# Side-chain swaps in a minibinder against D-ribose pyranase

The target is D-ribose pyranase from Bacillus licheniformis.

Target sequence: MKKHGILNSHIAKLLADLGHTDTIVIADAGLPVPPGVPKIDLALTLGTPGFREVTKLIADEMVVEKVTAAQEIESVNPGQAAFLKAEFSNQKIDYIPHEAFKKATSQAKAVIRTGEATPYANCILHAGVIF

Starting binder sequence: SNLSKKEKEEARKKAIKKIADARIDYAKDFNIDDLKIMADAFVPDIVKYLLTGLSPERAKEIVEKYKKKFAKAKSREEFEQLFIELKSEQ

This is the structural model for those sequences.
Amino acid sequence: MKKHGILNSHIAKLLADLGHTDTIVIADAGLPVPPGVPKIDLALTLGTPGFREVTKLIADEMVVEKVTAAQEIESVNPGQAAFLKAEFSNQKIDYIPHEAFKKATSQAKAVIRTGEATPYANCILHAGVIF
Amino acid sequence: SNLSKKEKEEARKKAIKKIADARIDYAKDFNIDDLKIMADAFVPDIVKYLLTGLSPERAKEIVEKYKKKFAKAKSREEFEQLFIELKSEQ
Repeated sequence: MKKHGILNSHIAKLLADLGHTDTIVIADAGLPVPPGVPKIDLALTLGTPGFREVTKLIADEMVVEKVTAAQEIESVNPGQAAFLKAEFSNQKIDYIPHEAFKKATSQAKAVIRTGEATPYANCILHAGVIF
Repeated sequence: SNLSKKEKEEARKKAIKKIADARIDYAKDFNIDDLKIMADAFVPDIVKYLLTGLSPERAKEIVEKYKKKFAKAKSREEFEQLFIELKSEQ
């Protein structure tokens, strides 16, 4: 068994397979997953696991060059918006309308669904490279 | 804006209610236990990011006060009113 890092084999494979500019979505419990996009469902129950803890774990295990979030997060869920700004302080965060966010999820390699109970707690992580 | 002081305060109250309504609408299918989970997650963030002019001690009082109030709520209407009440705290 791995001593630390992500134990979920589906997530570990996803992250190992990411190419430059590929995207993944980390989603609250309510975000629709478009047909044909793989869902990695971590939601155990509403509230568990939270958006912040899953995002921190994923961000520690991939190169993130850009983040996209719904612009509505800033007014409706400012605590999660503040979390994203702190976690991704060295990356650009693009804010787009939630309807455009939902359309953008169709291009993702996967949606990682959390149990997050608060609205608009979603982000698209754009994969970068270390070189 | 060119709005009077009274008009600015009414606009602020209206904006606060709109944000509270959006949070409740997001949870439209939540049962009471799920609403309690959502509210518990929101109370500290509302106090930290949406209320202004609070000392750290007053902020802590408000957080504890409203966590208790939300834990006792028995209907969606009560949750709605508690979010509005919370956003009006000083």

Every structure and every effect described here comes from computational prediction, not from measurement.

1. Is Y to I at position 26, in the binder's first helix, affinity-enhancing, affinity-reducing or affinity-neutral? Affinity-reducing, by prediction, so the starting design remains the incumbent, our best so far. The swap trades an aromatic ring and its hydroxyl for a shorter, branched hydrocarbon. Neither design can be placed reliably on the target, so we have no contacts to explain the loss.

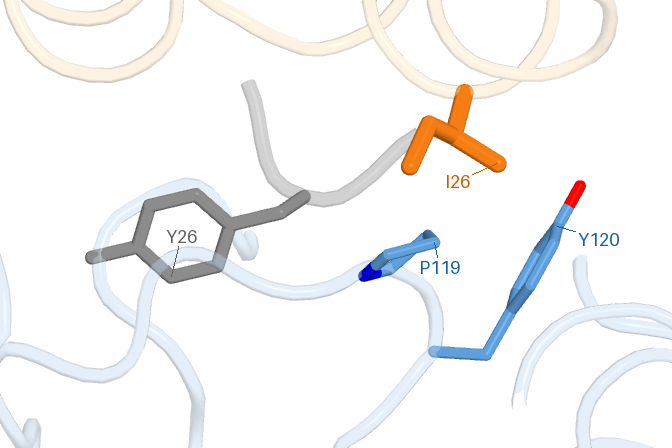
Y to I at position 26 is shown near target P119 and Y120, with the old binder overlaid on the new pose, the old side chain gray, the new one orange and target residues blue. Only one of the repeated predictions is pictured each time, with dashes for its possible hydrogen bonds; the discussion ignores those that don't recur across predictions.

2. Suppose Y to I at position 26 came with F to I at position 30, in the loop after the first helix. Would this be a poorer binder? Yes, it is predicted to be poorer. Two aromatic rings go at once, and the binding arrangement is uncertain before and after, so we cannot say what the second swap contributes.

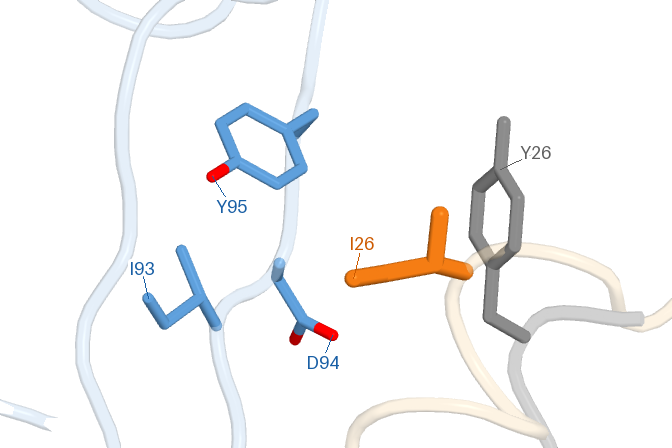
Y to I at position 26 is shown with target I93, D94 and Y95, the old binder overlaid on the new pose.

3. Does F to N at position 42, in the second helix, leave the binder binding better or worse than the incumbent? Worse, as modelled. A small polar amide may be a poor substitute for a large hydrophobic side chain here, but without a trustworthy placement for either design, that is only an inference from chemistry.

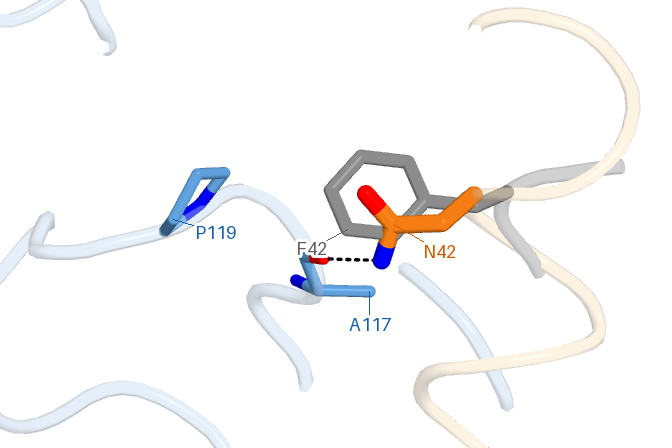
F to N at position 42 is shown with target A117 and P119, the old binder overlaid on the new pose.

4. How would you categorise K to E at position 28, in the loop, together with D to E at position 34, in the second helix? As affinity-reducing, the prediction says. One swap reverses a charge and the other lengthens an acidic side chain. Neither design settles convincingly onto the target, and the two effects cannot be separated.

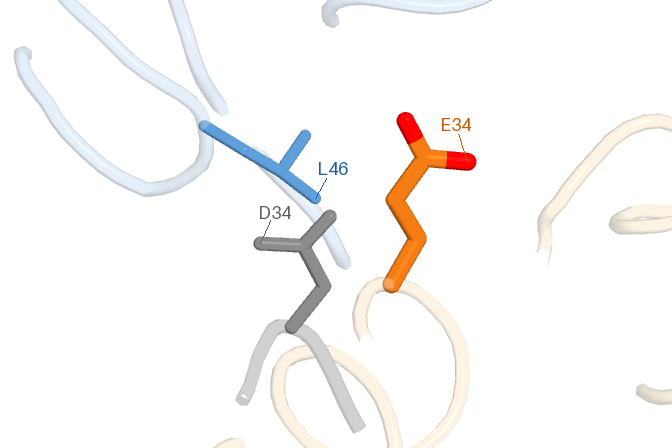
D to E at position 34 is shown with target L46.

5. Suppose the loop carried F to Y at position 30. Would binding suffer? No, it is predicted to be far better, and this mutant becomes the incumbent. Where the starting design has no dependable placement, binder Y30 now rests against target L46 and A117 and forms a hydrogen bond to the backbone of A117. The only addition is a hydroxyl, which plausibly fixes the ring at one spot on an otherwise nonpolar patch.

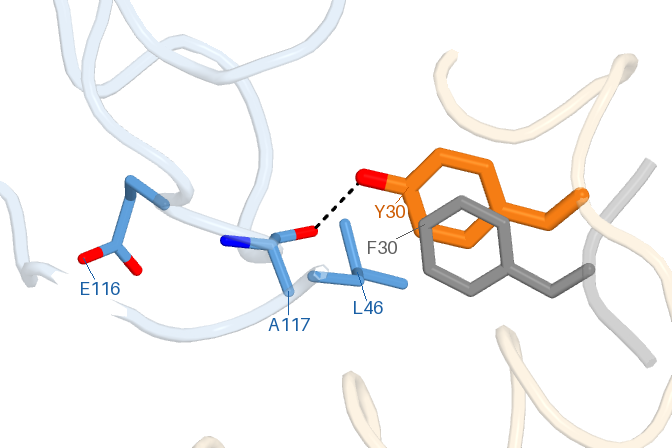
F to Y at position 30 is shown with target L46, E116 and A117.

6. With A to M at position 41 and F to M at position 42, both in the second helix, does the binder hold the target more tightly or less tightly than the incumbent? More tightly, by computation, and both swaps are carried forward. Binder A41 only grazes target T118, whereas M41 lies against it. M42 keeps the phenylalanine's contacts with target N77, T118 and P119, and binder I19 gains contact with target S75. Flexible methionines may fit this surface more closely, though neither swap can take the credit alone.

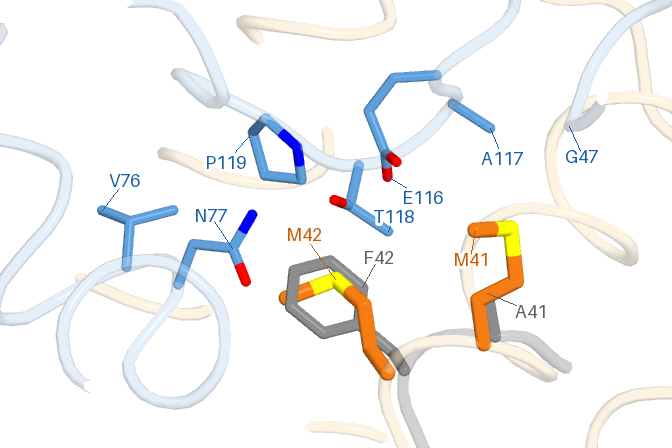
A to M at position 41 and F to M at position 42 are shown with target residues including N77, T118 and P119.

7. Does D to K at position 21, in the first helix, enhance affinity, reduce it or leave it alone? The predicted effect is about neutral, and the incumbent stays. Neither side chain makes lasting contact with the target, which probably explains why reversing the charge matters so little. Binder Y26 gains a hydrogen bond to the backbone of target Y120, with no evident benefit.

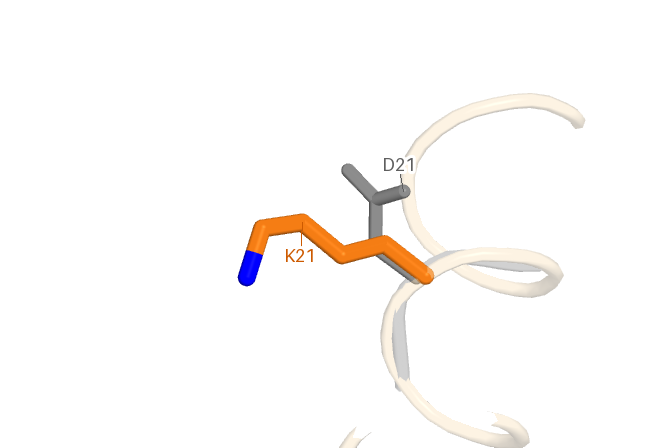
D to K at position 21 is shown, with no target residue near enough to draw.

8. Imagine I to N at position 19, in the first helix, alongside M to S at position 41. Would the binder be poorer? No, it is expected to be about as good, and the incumbent is kept. N19 touches target S75 as I19 does and adds a hydrogen bond to it, while S41 gives up most of the methionine's contact with target T118. Elsewhere, binder A22 meets target V76, binder R23 meets target P119, and binder Y26 hydrogen-bonds to the backbone of target Y120, but binder I37 leaves target L46. Gains may offset losses, or neither swap may matter much.

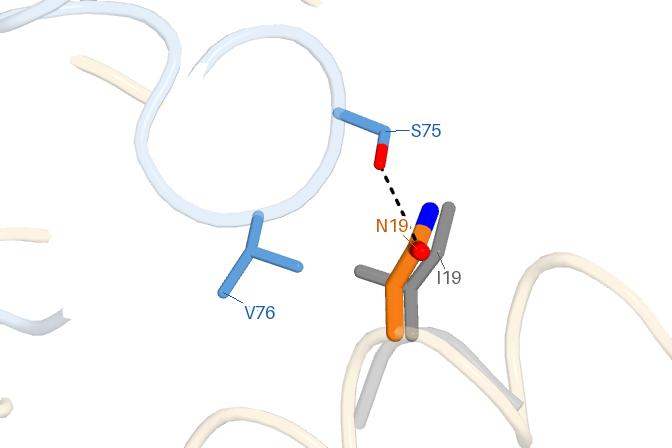
I to N at position 19 is shown with target S75 and V76.

9. Is binding better or worse with R to V at position 23, in the first helix? Far worse, according to the prediction. In the incumbent, R23 lies against target V76 and hydrogen-bonds to its backbone. Valine is much shorter and has no side-chain donor, and the mutant can no longer be placed with confidence. That suggests the arginine helps hold the binder in position.

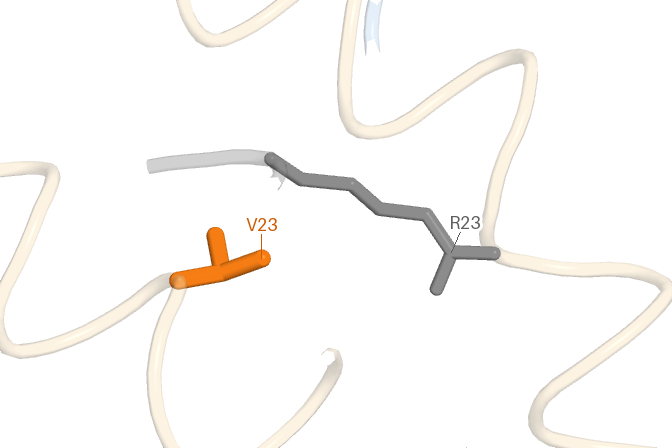
R to V at position 23 is shown with the old binder overlaid on the new pose and no target residue near enough to draw.

10. Which category fits R to Y at position 23: enhancing, reducing or neutral? Predicted affinity is greatly reduced. Y23 lies against target T118 and P119, giving up the arginine's contact and backbone bond with target V76. Other contacts shift too: binder K18 hydrogen-bonds to target S75, binder I19 moves from S75 to V76, binder A22 also meets V76, and binder Y26 no longer rests against target H98 and Y120. As with valine, the bond to V76 is missing, and new contacts apparently cannot replace it.

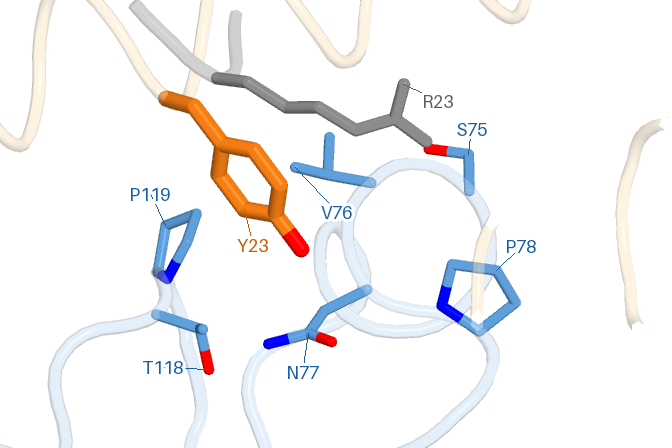
R to Y at position 23 is shown with target residues including V76, T118 and P119.

11. Suppose the first helix carried I to L at position 19 and Y to V at position 26. Would it make a poorer binder? Yes, a far poorer one, as modelled. L19 preserves the contact with target S75. The incumbent's Y26 hydrogen-bonds to target D28 and N122 and nestles among D28, H98, P119 and Y120, whereas V26 reaches only P119 and Y120. Binder M38 also loses target P119. Position 26 is the likelier cause, although this mutant does not isolate it.

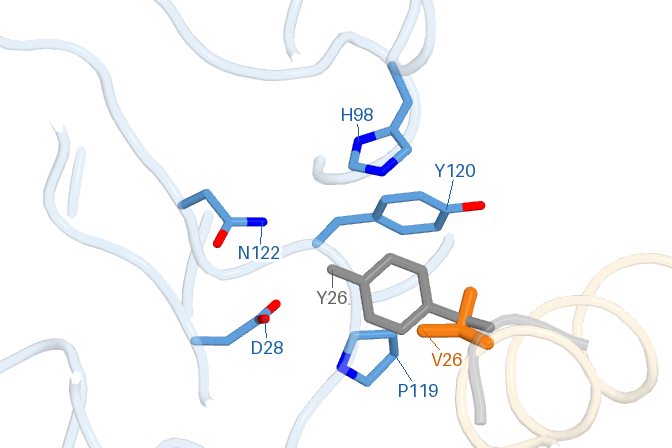
Y to V at position 26 is shown with target D28, H98, P119, Y120 and N122.

12. Does M to L at position 38, in the second helix, leave binding better or worse? Neither; predicted binding looks about equal, and M38 stays. Leucine keeps the methionine's contacts with target T118 and P119 but not A117, and binder Y26 loses touch with target H98. Either hydrophobic side chain seems able to cover this part of the target loop.

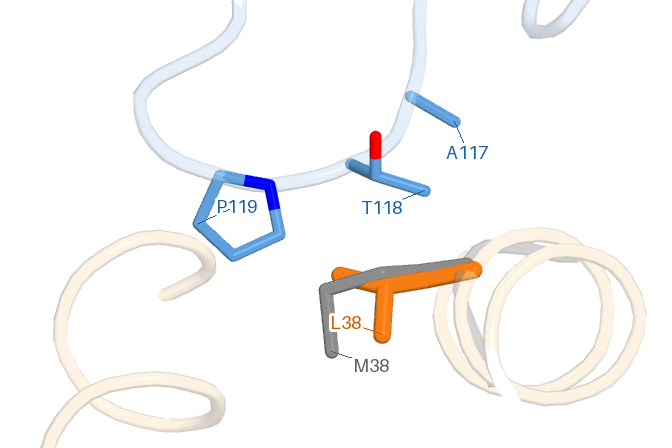
M to L at position 38 is shown with target A117, T118 and P119.

13. How would you class D to M at position 40, in the second helix? As strongly affinity-reducing, by prediction. Binder D40 has no consistent partner on the target, yet the mutant's placement becomes unreliable. The contacts do not explain this. The aspartate might support the binder's own structure, but that is conjecture.

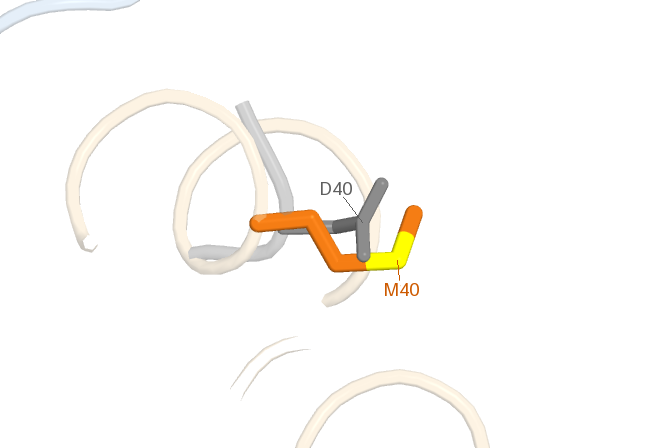
D to M at position 40 is shown with the old binder overlaid on the new pose and no target residue near enough to draw.

14. If Y to T at position 26 were present, would the binder be poorer? Yes, it is computed to be poorer. T26 still touches target P119 and Y120, but loses the hydrogen bonds to D28 and N122 and the close fit against D28 and H98. Binder I19 gains target V76, while binder I37 loses target L46. Threonine has a hydroxyl too, but probably cannot carry it far enough. Isoleucine, valine and threonine all lack the reach of tyrosine's ring.

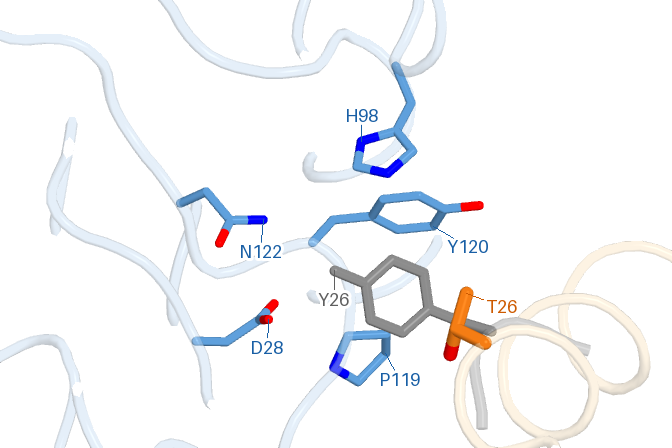
Y to T at position 26 is shown with target D28, H98, P119, Y120 and N122.

15. Does L to A at position 50, in the second helix, give better or worse binding than the incumbent? Slightly better, the prediction says, and this mutant takes over. Binder L50 presses against target P78, whereas A50 only brushes it. Less contact does not itself explain a gain, though the smaller side chain may let the helix sit a little more comfortably.

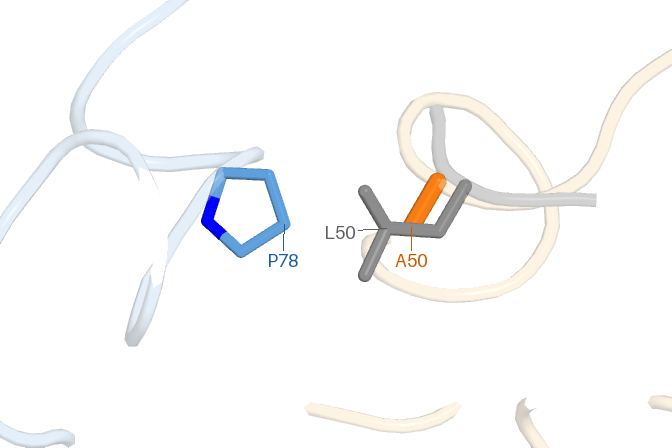
L to A at position 50 is shown with target P78.

16. Is D to W at position 45, in the second helix, affinity-enhancing, affinity-reducing or affinity-neutral? Sharply affinity-reducing, as computed. Binder D45 forms a salt bridge with target R52 and sits against target G79. Tryptophan removes the charge and adds a bulky ring, and the mutant has no reliable placement. The lost charge pairing, crowding near G79 or both could be responsible.

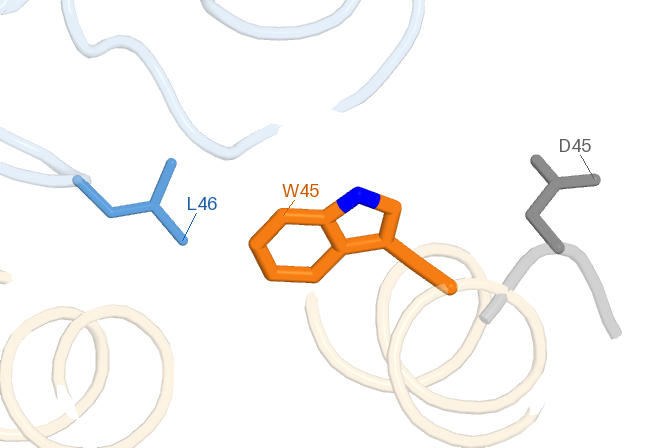
D to W at position 45 is shown with target L46, the old binder overlaid on the new pose.

The best design overall is mutant 15, which carries F to Y at position 30, A to M at position 41, F to M at position 42 and L to A at position 50. It is predicted to bind far better than the start, and its interface is modelled with confidence.

Final binder sequence: SNLSKKEKEEARKKAIKKIADARIDYAKDYNIDDLKIMADMMVPDIVKYALTGLSPERAKEIVEKYKKKFAKAKSREEFEQLFIELKSEQ

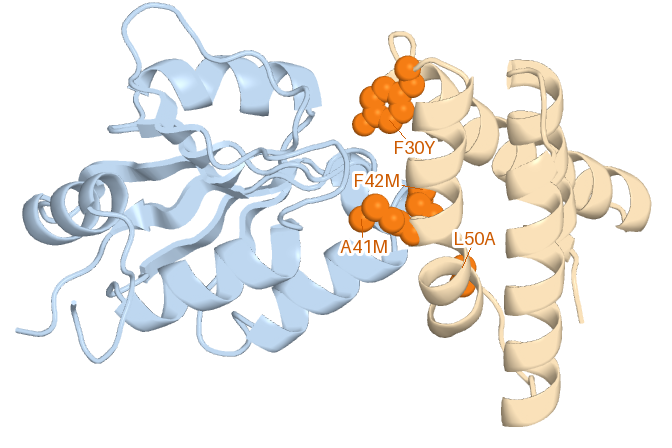
The whole final complex is shown with the target pale blue, the binder pale orange and the side chains that differ from the start as orange spheres.

So what does this target want from a binder? The predictions favor side chains that combine close contact with a well-placed polar group. Tyrosine at binder position 30 bonds to the backbone of target A117, and tyrosine at 26 reaches target D28 and N122. Arginine at 23 bonds to the backbone of target V76, and aspartate at 45 pairs with target R52.

Around those anchors, the predictions favor hydrophobic cover for target T118 and P119: methionine or leucine at binder position 38, and methionines at 41 and 42, although the need for methionine at 41 is less certain. Alanine is slightly preferred to leucine at 50. The interface is completed by binder I19 against target S75, binder D34 and I37 against target L46, and binder Y49 against target P78, G79 and A82, none of them swapped alone.

The predictions argue against short branched side chains at binder position 26, valine or tyrosine at 23, losing the hydroxyl at 30, asparagine at 42 and tryptophan at 45. They also favor keeping aspartate over methionine at 40, a reminder that a residue without a steady partner on the target is not always free to change.